The target is a DUF1652 domain-containing protein.

Target sequence: MNAPLRVNEALLIADHAFEPFQCVAWDAPNGTGELSLAVIDRTSTRIGAKQVSSRIYSDPAQWASLIEEVRAELCEKGYDLQPWSMPK

Starting nanobody, numbered sequentially along the chain: QVQLVESGGALVQPGGSLRLSCAASGRDSRILIMRWYRQAPGKEREWVAYINLQSGSTLYEDSVKGRFTISRDDARNTVYLQMNSLKPEDTAVYYCAATVIEGDTLYDYWGQGTQVTVSS

The two are predicted to dock like this:
């Protein structure tokens, strides 16, 4: 059981979770506090995308599940990711 | 839109140091990522370093780890590449690039490049 994640902590976790690719996020245009999340390669091609609420990314268990879902989607598309596990 | 201007390229001896700058201008854009690339004569452009301006995380190409450091000055809208222990194989034109969010679309903007030459 872990304390809720602040947004910068959640983003740092995600950025490391998709190595060697990069993860970026921005506020969704609708102003709801949700984040649009994208995984991009080194040529800035978007290879993965997700929209996520603060209820998800602030909860370490739910954040880990969503990250693993995105990782699985990328692996299914043929991308090779570095091994990763949710920091404790 | 975003305009990027690199500076700081020079001729240096092996073992020397340089600091490159990438100044960003453009008032209504949100820069998410800044990257440095380099292109040596006869070679493909290769990625060198990355900084995520939201998370603060950095990542480096293996051949430059421990020698190069990317950093930022938010007040000046500028990103730096500190290059230490320079080798002849670091000779290249260095480019900065910004990944910018506009609406819900990511755009890339590139600088013009700055020449770094490492030779005795």
């Amino acid at each position: 059981m872990n304390a809720p994640l602040r947004v910068n902590e959640a983003l740092l976790i995600a950025d490391h979770a998709f190595e060697p690719f990069q993860c970026v996020a921005w506020d969704a245009p609708n102003g709801t506090g949700e984040l649009s999340l994208a995984v991009i390669d080194r040529t800035s091609t978007r290879i993965g995308a997700k929209q996520v609420s603060s209820r998800i990314y602030s909860d370490p268990a739910q954040w880990a599940s969503l990250i693993e879902e995105v990782r699985a989607e990328l692996c299914e598309k043929g991308y090779d990711l570095q091994p990763w596990s949710m920091p404790k | 839109q975003v305009q990027l201007v690199e500076s700081g390229g020079a001729l240096v001896q092996p073992g020397g140091s340089l600091r490159l700058s990438c100044a960003a201008s453009g008032r209504d854009s949100r820069i998410l990522i800044m990257r440095w690339y380099r292109q040596a004569p006869g070679k493909e452009r290769e990625w060198v370093a990355y900084i995520n301006l939201q998370s603060g995380s950095t990542l480096y190409e293996d051949s430059v780890k421990g020698r190069f450091t990317i950093s930022r000055d938010d007040a000046r809208n500028t990103v730096y590449l500190q290059m230490n222990s320079l080798k002849p194989e670091d000779t290249a034109v260095y480019y900065c690039a910004a990944t910018v969010i506009e609406g819900d679309t990511l755009y890339d903007y590139w600088g013009q490049g700055t020449q770094v030459t490492v030779s005795s």

Every structure and binding outcome here is computed, and none has been measured.

The first step is L32I/G103I, and the variant's predicted grip on the target loosens. In the binder's CDR1, Leu32 lies against target Val24 and Trp26, whereas Ile32 reaches only Val24. In CDR3, Ile103 gains a backbone hydrogen bond to Trp26, but binder Leu106 comes off that ring. Thinner packing around the indole may be the cost, though the edits cannot be separated.

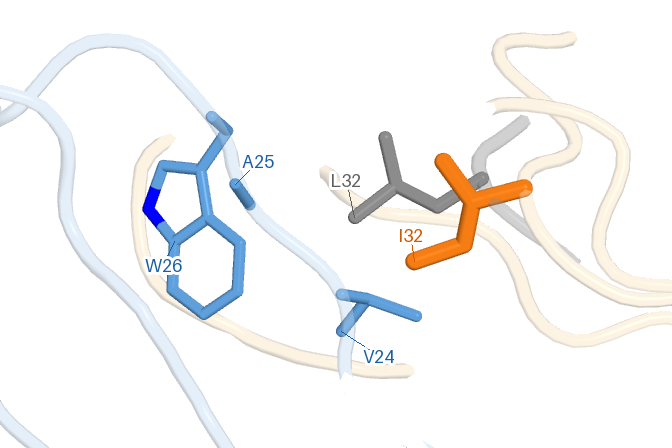
L32I, with the old side chain in gray, the new one in orange, and target Val24, Ala25 and Trp26 in blue. Throughout, dashed lines are the polar contacts of just the one model drawn; the description keeps to bonds found in a majority of the models.

Within the binder's CDR3, the I101L/D104L change decreases predicted affinity. Leu101 rests on target Trp26 as the isoleucine does. Leu104 stays against target Pro29, but its hydrocarbon side chain cannot make the aspartate's hydrogen bond to Trp26, which is the most visible loss.

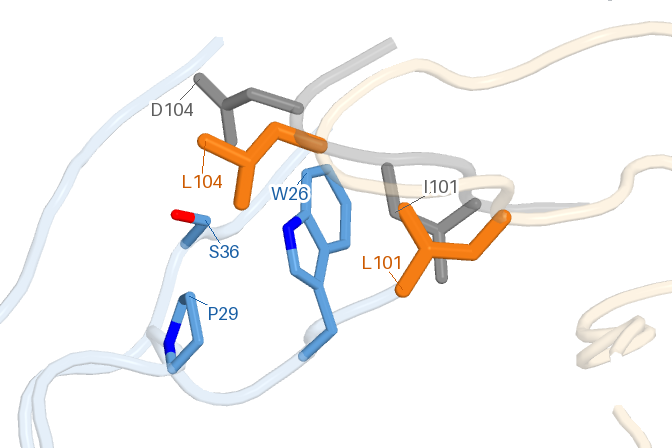
I101L and D104L beside target Trp26, Pro29 and Ser36.

Carrying D104N alone, the binder is predicted to bind like the parent sequence, which remains the starting design. The amide keeps both the hydrogen bond to target Trp26 and the contact with Pro29, and adds some packing against the indole. The negative charge therefore seems dispensable here.

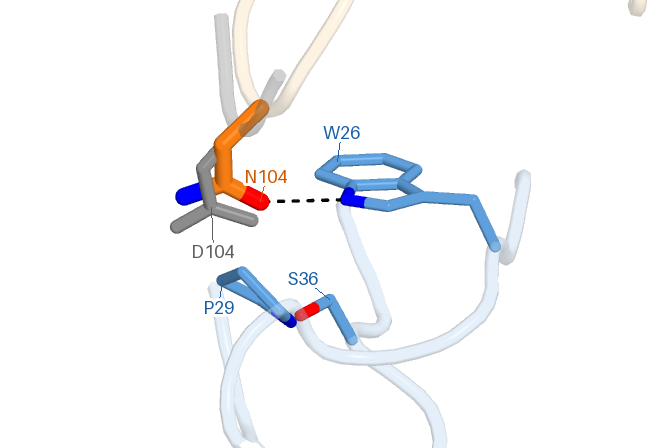
D104N with target Trp26, Pro29 and Ser36.

With L106W, the binder grips the target worse in the model. This CDR3 leucine touches target Trp26, while the tryptophan spreads across Val24, Trp26, Ala38, Ile40 and Arg46. Meanwhile binder Asp104 loses its hydrogen bond to Trp26. The larger ring may gain its surface by displacing the rest of the loop.

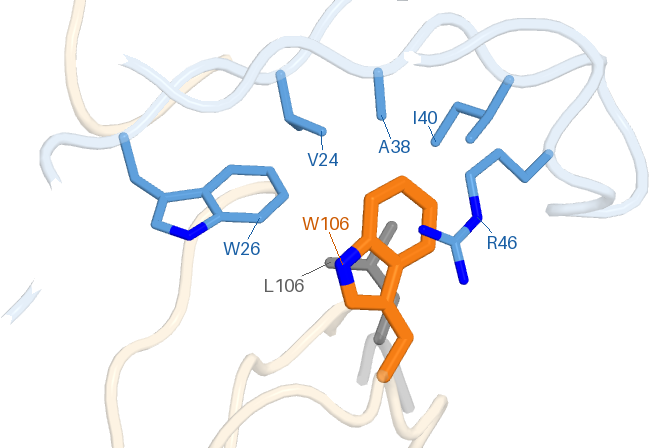
L106W among target Val24, Trp26, Ala38, Ile40 and Arg46.

Given R35Q/Q54W, predicted binding drops sharply. In the parent sequence, Arg35 of CDR1 hydrogen-bonds to target Gln22, Ser44 and the Asp41 backbone, while Gln54 of CDR2 touches target Leu11 and bonds to the Ala25 backbone. The variant cannot be placed reliably on the target, so there are no new contacts to read. Disturbing either polar anchor could be responsible.

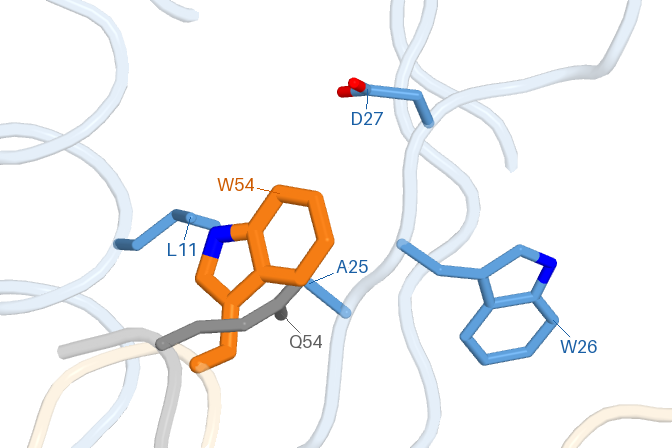
Q54W near target Leu11, Ala25, Trp26 and Asp27.

The next step, T105V/L106F in CDR3, seems to hurt modelled binding badly. Binder Thr105 only grazes target Arg46, and valine finds no stable partner. Phe106 keeps the leucine's contact with target Trp26 and extends to Ile40 and Arg46. Elsewhere, binder Leu32 leaves target Val24, and binder Asn52 and Gln54 lose their bonds to the target backbone at Cys23 and Ala25. This suggests that a change in CDR3 can unseat the other loops.

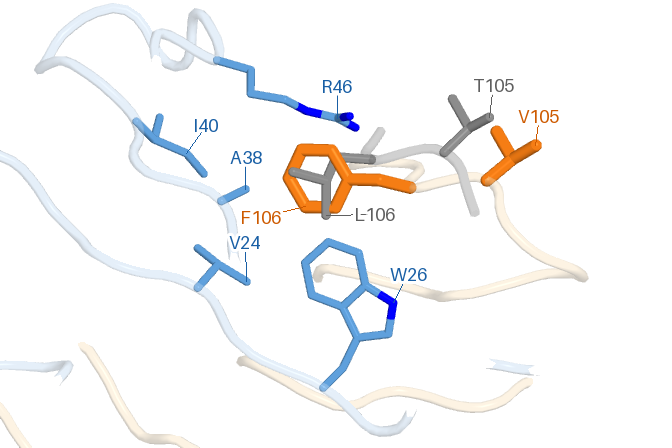
T105V and L106F with target Val24, Trp26, Ile40 and Arg46.

The computed grip of the T105W/L106I variant loosens greatly. Binder Trp105 makes no lasting contact in place of the threonine's brush with target Arg46, and Ile106 sits on target Trp26 as leucine does. The contacts do not explain so large a loss.

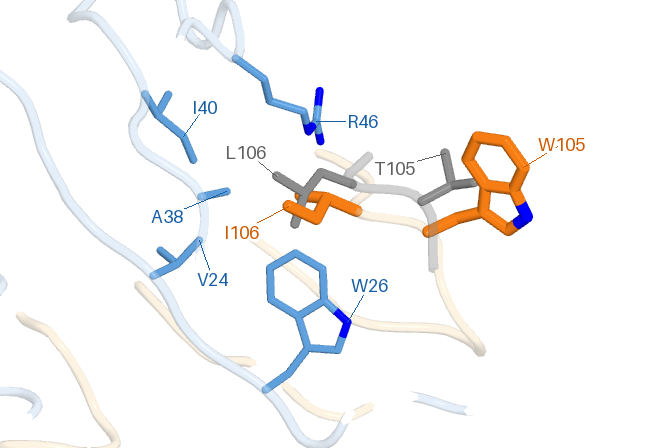
T105W and L106I with target Val24, Trp26, Ile40 and Arg46.

In the same loop, I101F/T105E decreases the binder's expected affinity. Phe101 takes over the isoleucine's contact with target Trp26. Glu105 is as marginal to target Arg46 as the threonine, so the opposite charges yield no salt bridge. Neither edit finds a new partner, and the reason for the decline is unclear.

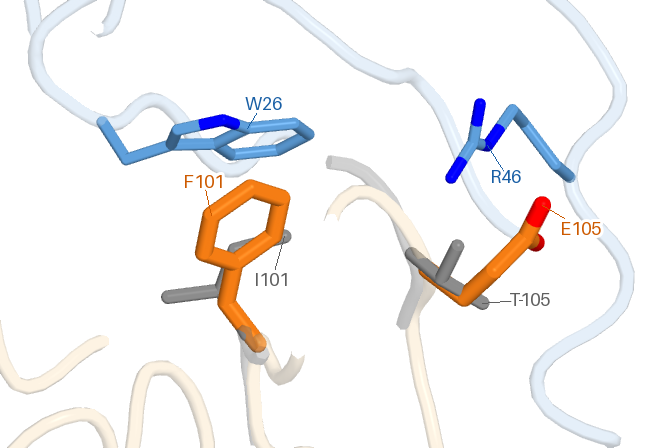
I101F and T105E beside target Trp26 and Arg46.

Carrying I101L/L106Q, the binder is predicted to bind far worse than the parent sequence. Both original side chains lie on target Trp26, and the variant has no dependable docked structure. A polar amide at binder position 106 plausibly suits this greasy patch poorly. Variants with nonpolar replacements also fare worse, however, so the leucine's shape may matter too, and I101L may contribute.

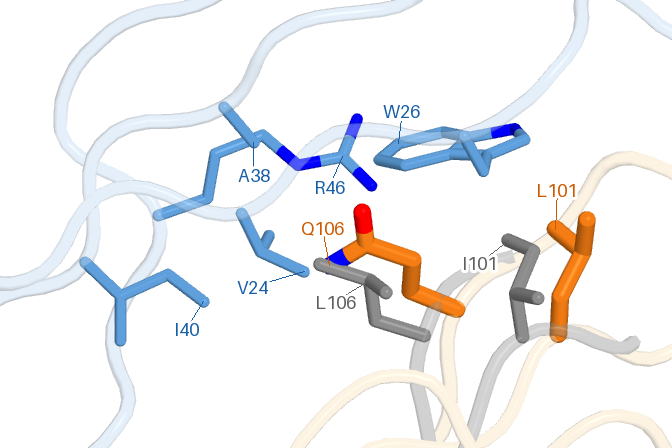
I101L and L106Q with target Val24, Trp26, Ala38 and Ile40.

With R35D, the binder's modelled grip is far worse, and again no trustworthy complex emerges. A long, positive hydrogen-bond donor becomes a short, negative acceptor, unlikely to span target Gln22, Ser44 and the Asp41 backbone. Because this edit stands alone, it points directly to the importance of binder position 35.

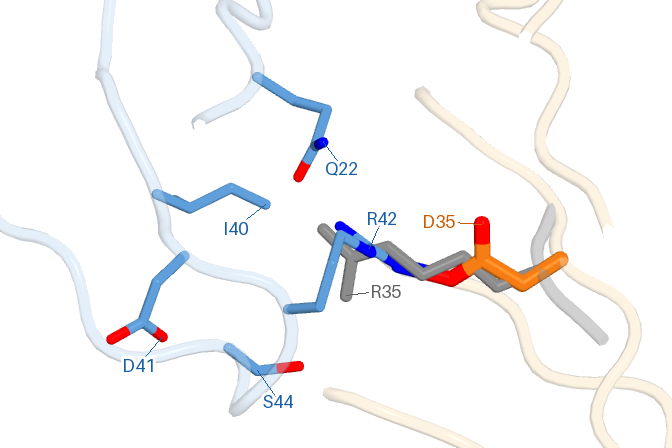
R35D with target Gln22, Asp41, Arg42 and Ser44.

Predicted binding, given L32V/D104G, drops. The shorter Val32 in CDR1 holds on to target Val24 but no longer reaches Trp26. In CDR3, Gly104 bonds to Trp26 through its backbone and gives up the contact with target Pro29, while binder Tyr50 loses its hydrogen bond to target Asp15. As with Ile32, lost packing on the indole is a possible cause, though glycine may also make CDR3 floppier.

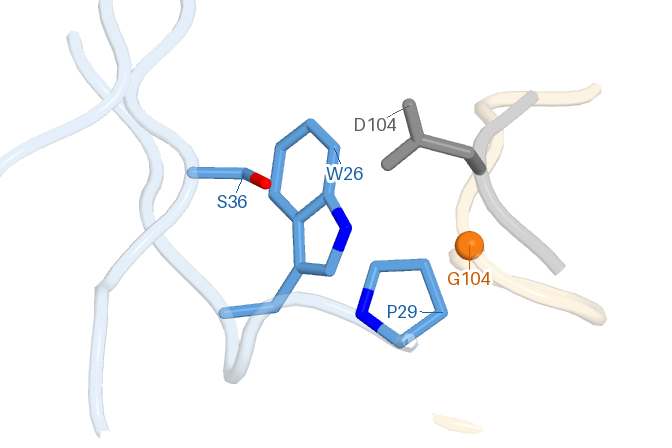
D104G with target Trp26, Pro29 and Ser36.

The CDR3 pair I101Y/D104Y seems to hurt computed binding. Binder Tyr101 stays on target Trp26 and Tyr104 on target Pro29, but the aspartate's hydrogen bond to Trp26 is gone. A new salt bridge between binder Arg30 and target Asp27 does not compensate. The missing bond or the added aromatic bulk in the loop could account for this.

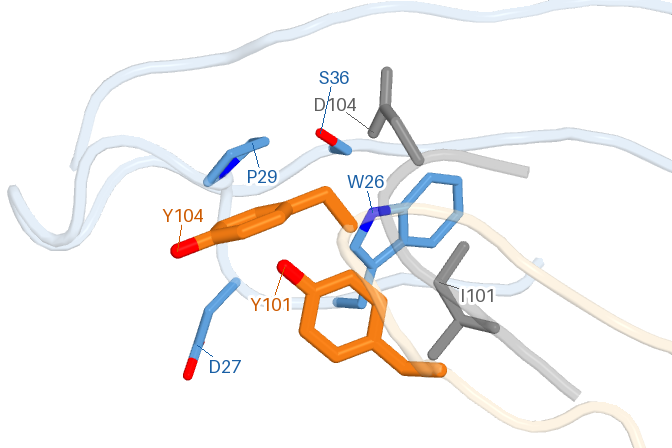
I101Y and D104Y beside target Trp26, Asp27 and Pro29.

The predicted grip of the N52S/S57H variant tightens, and it becomes the parent sequence. Both edits are in CDR2. Ser52 gives up the asparagine's bond to the backbone of target Cys23 and only skims target Asp15. Where Ser57 hydrogen-bonds to Asp15, His57 lies against Leu12, Asp15 and His16 on the target's helix and bonds to Glu19 in the following loop. The imidazole offers both a flat face and polar nitrogens, which makes it the likelier source of the gain, but neither edit is tested alone.

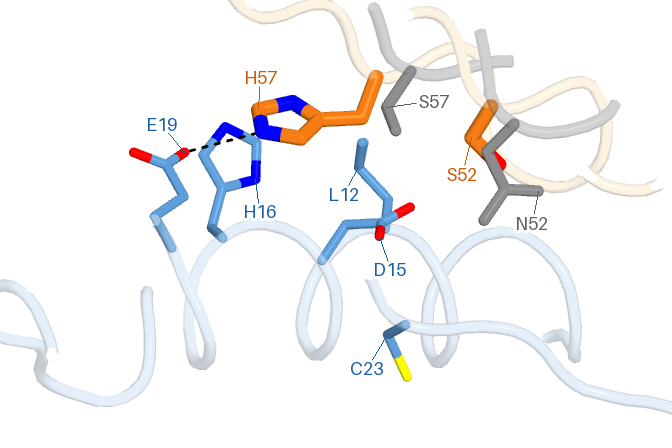
N52S and S57H with target Leu12, Asp15, His16, Glu19 and Cys23.

Within this binder's CDR2, the Q54L change decreases modelled affinity. Gln54 hydrogen-bonds to the backbone of target Ala25, and leucine trades that bond for a nonpolar contact with target Leu11. Binder Arg35 also loses its hold on target Asp41 and Arg42, and binder Asp104 its bond to target Trp26, although binder Leu32 regains contact with that ring. The amide's link to the target strand probably helps position the binder in a way that leucine cannot.

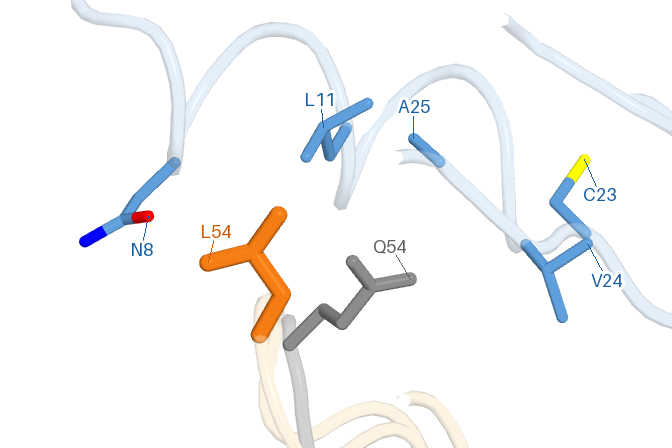
Q54L near target Asn8, Leu11, Val24 and Ala25.

Carrying S55T/I101P, the binder is expected to bind better than the parent sequence, and both edits go forward. In CDR2, Thr55 retains the serine's contacts with target Leu11 and Leu12 and its hydrogen bond to Asp15, and now presses against Asp15 as well. In CDR3, Pro101 rests on target Trp26 as the isoleucine does. The hydrogen bond to Trp26 passes from binder Asp104 to the Gly103 backbone, and binder Leu32 settles against the ring, while binder Thr99 loses a bond to target Ser44. A snugger fit from the extra methyl or a stiffer loop from the proline could each explain the gain.

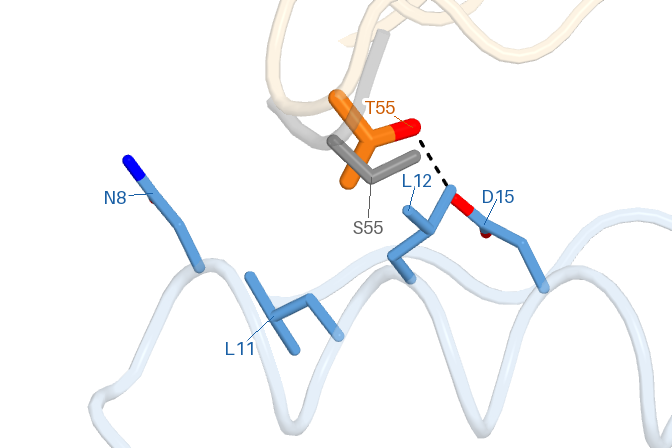
S55T beside target Asn8, Leu11, Leu12 and Asp15.

With D104N on this new parent sequence, the binder's predicted grip is about the same, and the edit is not kept. Aspartate and asparagine both touch target Pro29 and make a backbone hydrogen bond to target Arg46. Neither contact needs a charge, which fits the earlier result for this edit.

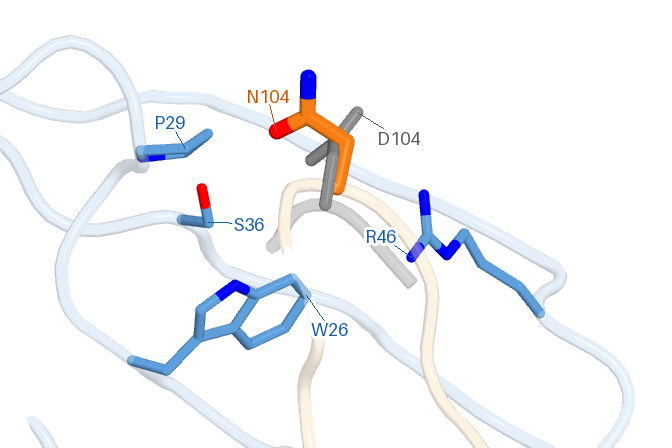
D104N with target Trp26, Pro29, Ser36 and Arg46.

Given Y50E/L59F in CDR2, computed binding drops. Binder Tyr50 lies against target Gln22, and glutamate replaces that packing with a hydrogen bond. Phe59 extends the leucine's contact with target Glu19 to Pro20 and Gln22. Binder His57 gains a bond to target Asp15, but binder Thr55 slips off target Leu11. Exchanging an aromatic ring for a carboxylate near an already acidic patch may outweigh the added contacts, though the phenylalanine could share the blame.

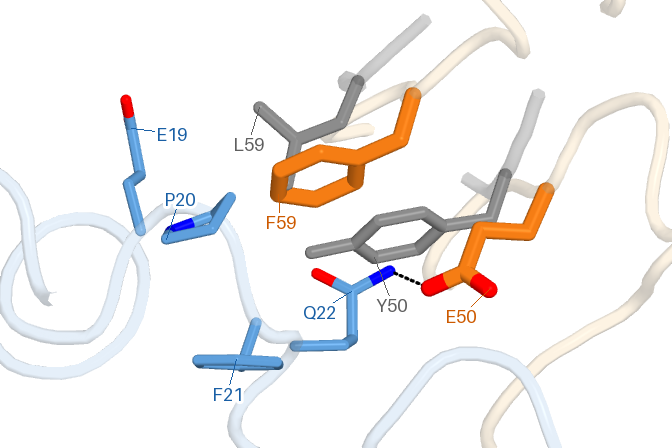
Y50E and L59F with target Glu19, Pro20, Phe21 and Gln22.

The CDR1 edit I33A seems to help predicted binding, and it joins the parent sequence. Binder Ile33 sits against target Val24, which alanine scarcely reaches. With the smaller residue in place, binder Arg35 and Leu59 both close in on target Gln22, and Arg35 no longer leans on target Ser44. Removing bulk here may let the neighbouring surfaces seat more closely.

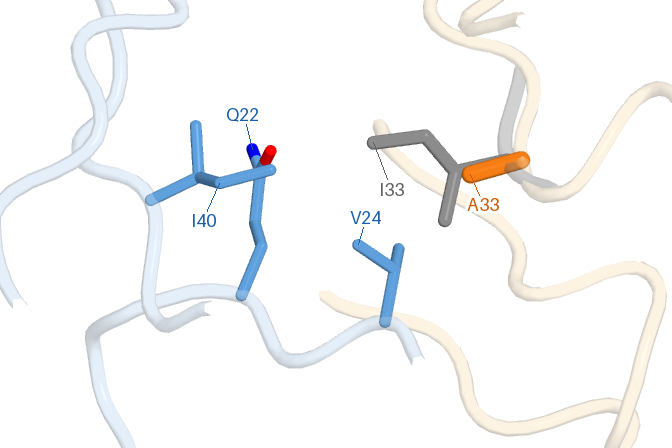
I33A near target Gln22, Val24 and Ile40.

The best design overall carries I33A/N52S/S55T/S57H/I101P. It is predicted to bind far better than the starting nanobody, with a confidently modelled interface.

Final nanobody: QVQLVESGGALVQPGGSLRLSCAASGRDSRILAMRWYRQAPGKEREWVAYISLQTGHTLYEDSVKGRFTISRDDARNTVYLQMNSLKPEDTAVYYCAATVPEGDTLYDYWGQGTQVTVSS

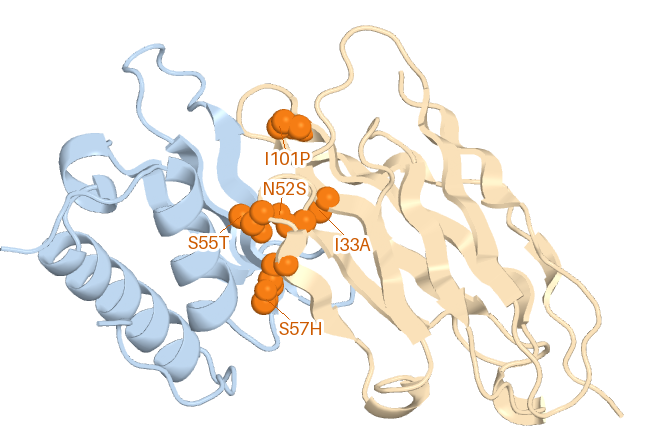
The whole final complex, with the target in pale blue, the binder in pale orange, and the side chains that differ from the start as orange spheres.

The predictions favor a binder that ties itself to the target strand from Gln22 to Trp26 with polar anchors. Binder position 35 wants a long, positive donor such as arginine facing target Gln22, and position 54 an amide that reaches the backbone of target Ala25. Binder Tyr50 covers Gln22 and bonds to the backbone of target Cys23. Alongside, framework Tyr37 and Trp47 hold target Arg42, and binder Asp108 bonds to target Ser44, though these positions are never varied. Against the target's helix, the favored side chains can both pack and hydrogen-bond: threonine at binder position 55 and histidine at 57, the latter accompanied by serine at 52.

Around target Val24 and Trp26, the models prefer nonpolar side chains of modest size, namely binder Leu32, Pro101 and Leu106, with a small alanine at 33. Binder position 104 does equally well with aspartate or asparagine. The clearest things to avoid are an acid at 35, leucine at 54 and tryptophan at 106, each of which lowers predicted binding on its own. Paired edits also argue, less directly, against beta-branched residues at 32, glutamate at 50, other replacements of Leu106 and extra aromatic rings in CDR3. On this surface, touching more of the target does not by itself improve predicted binding, and a smaller side chain can do better than a larger one.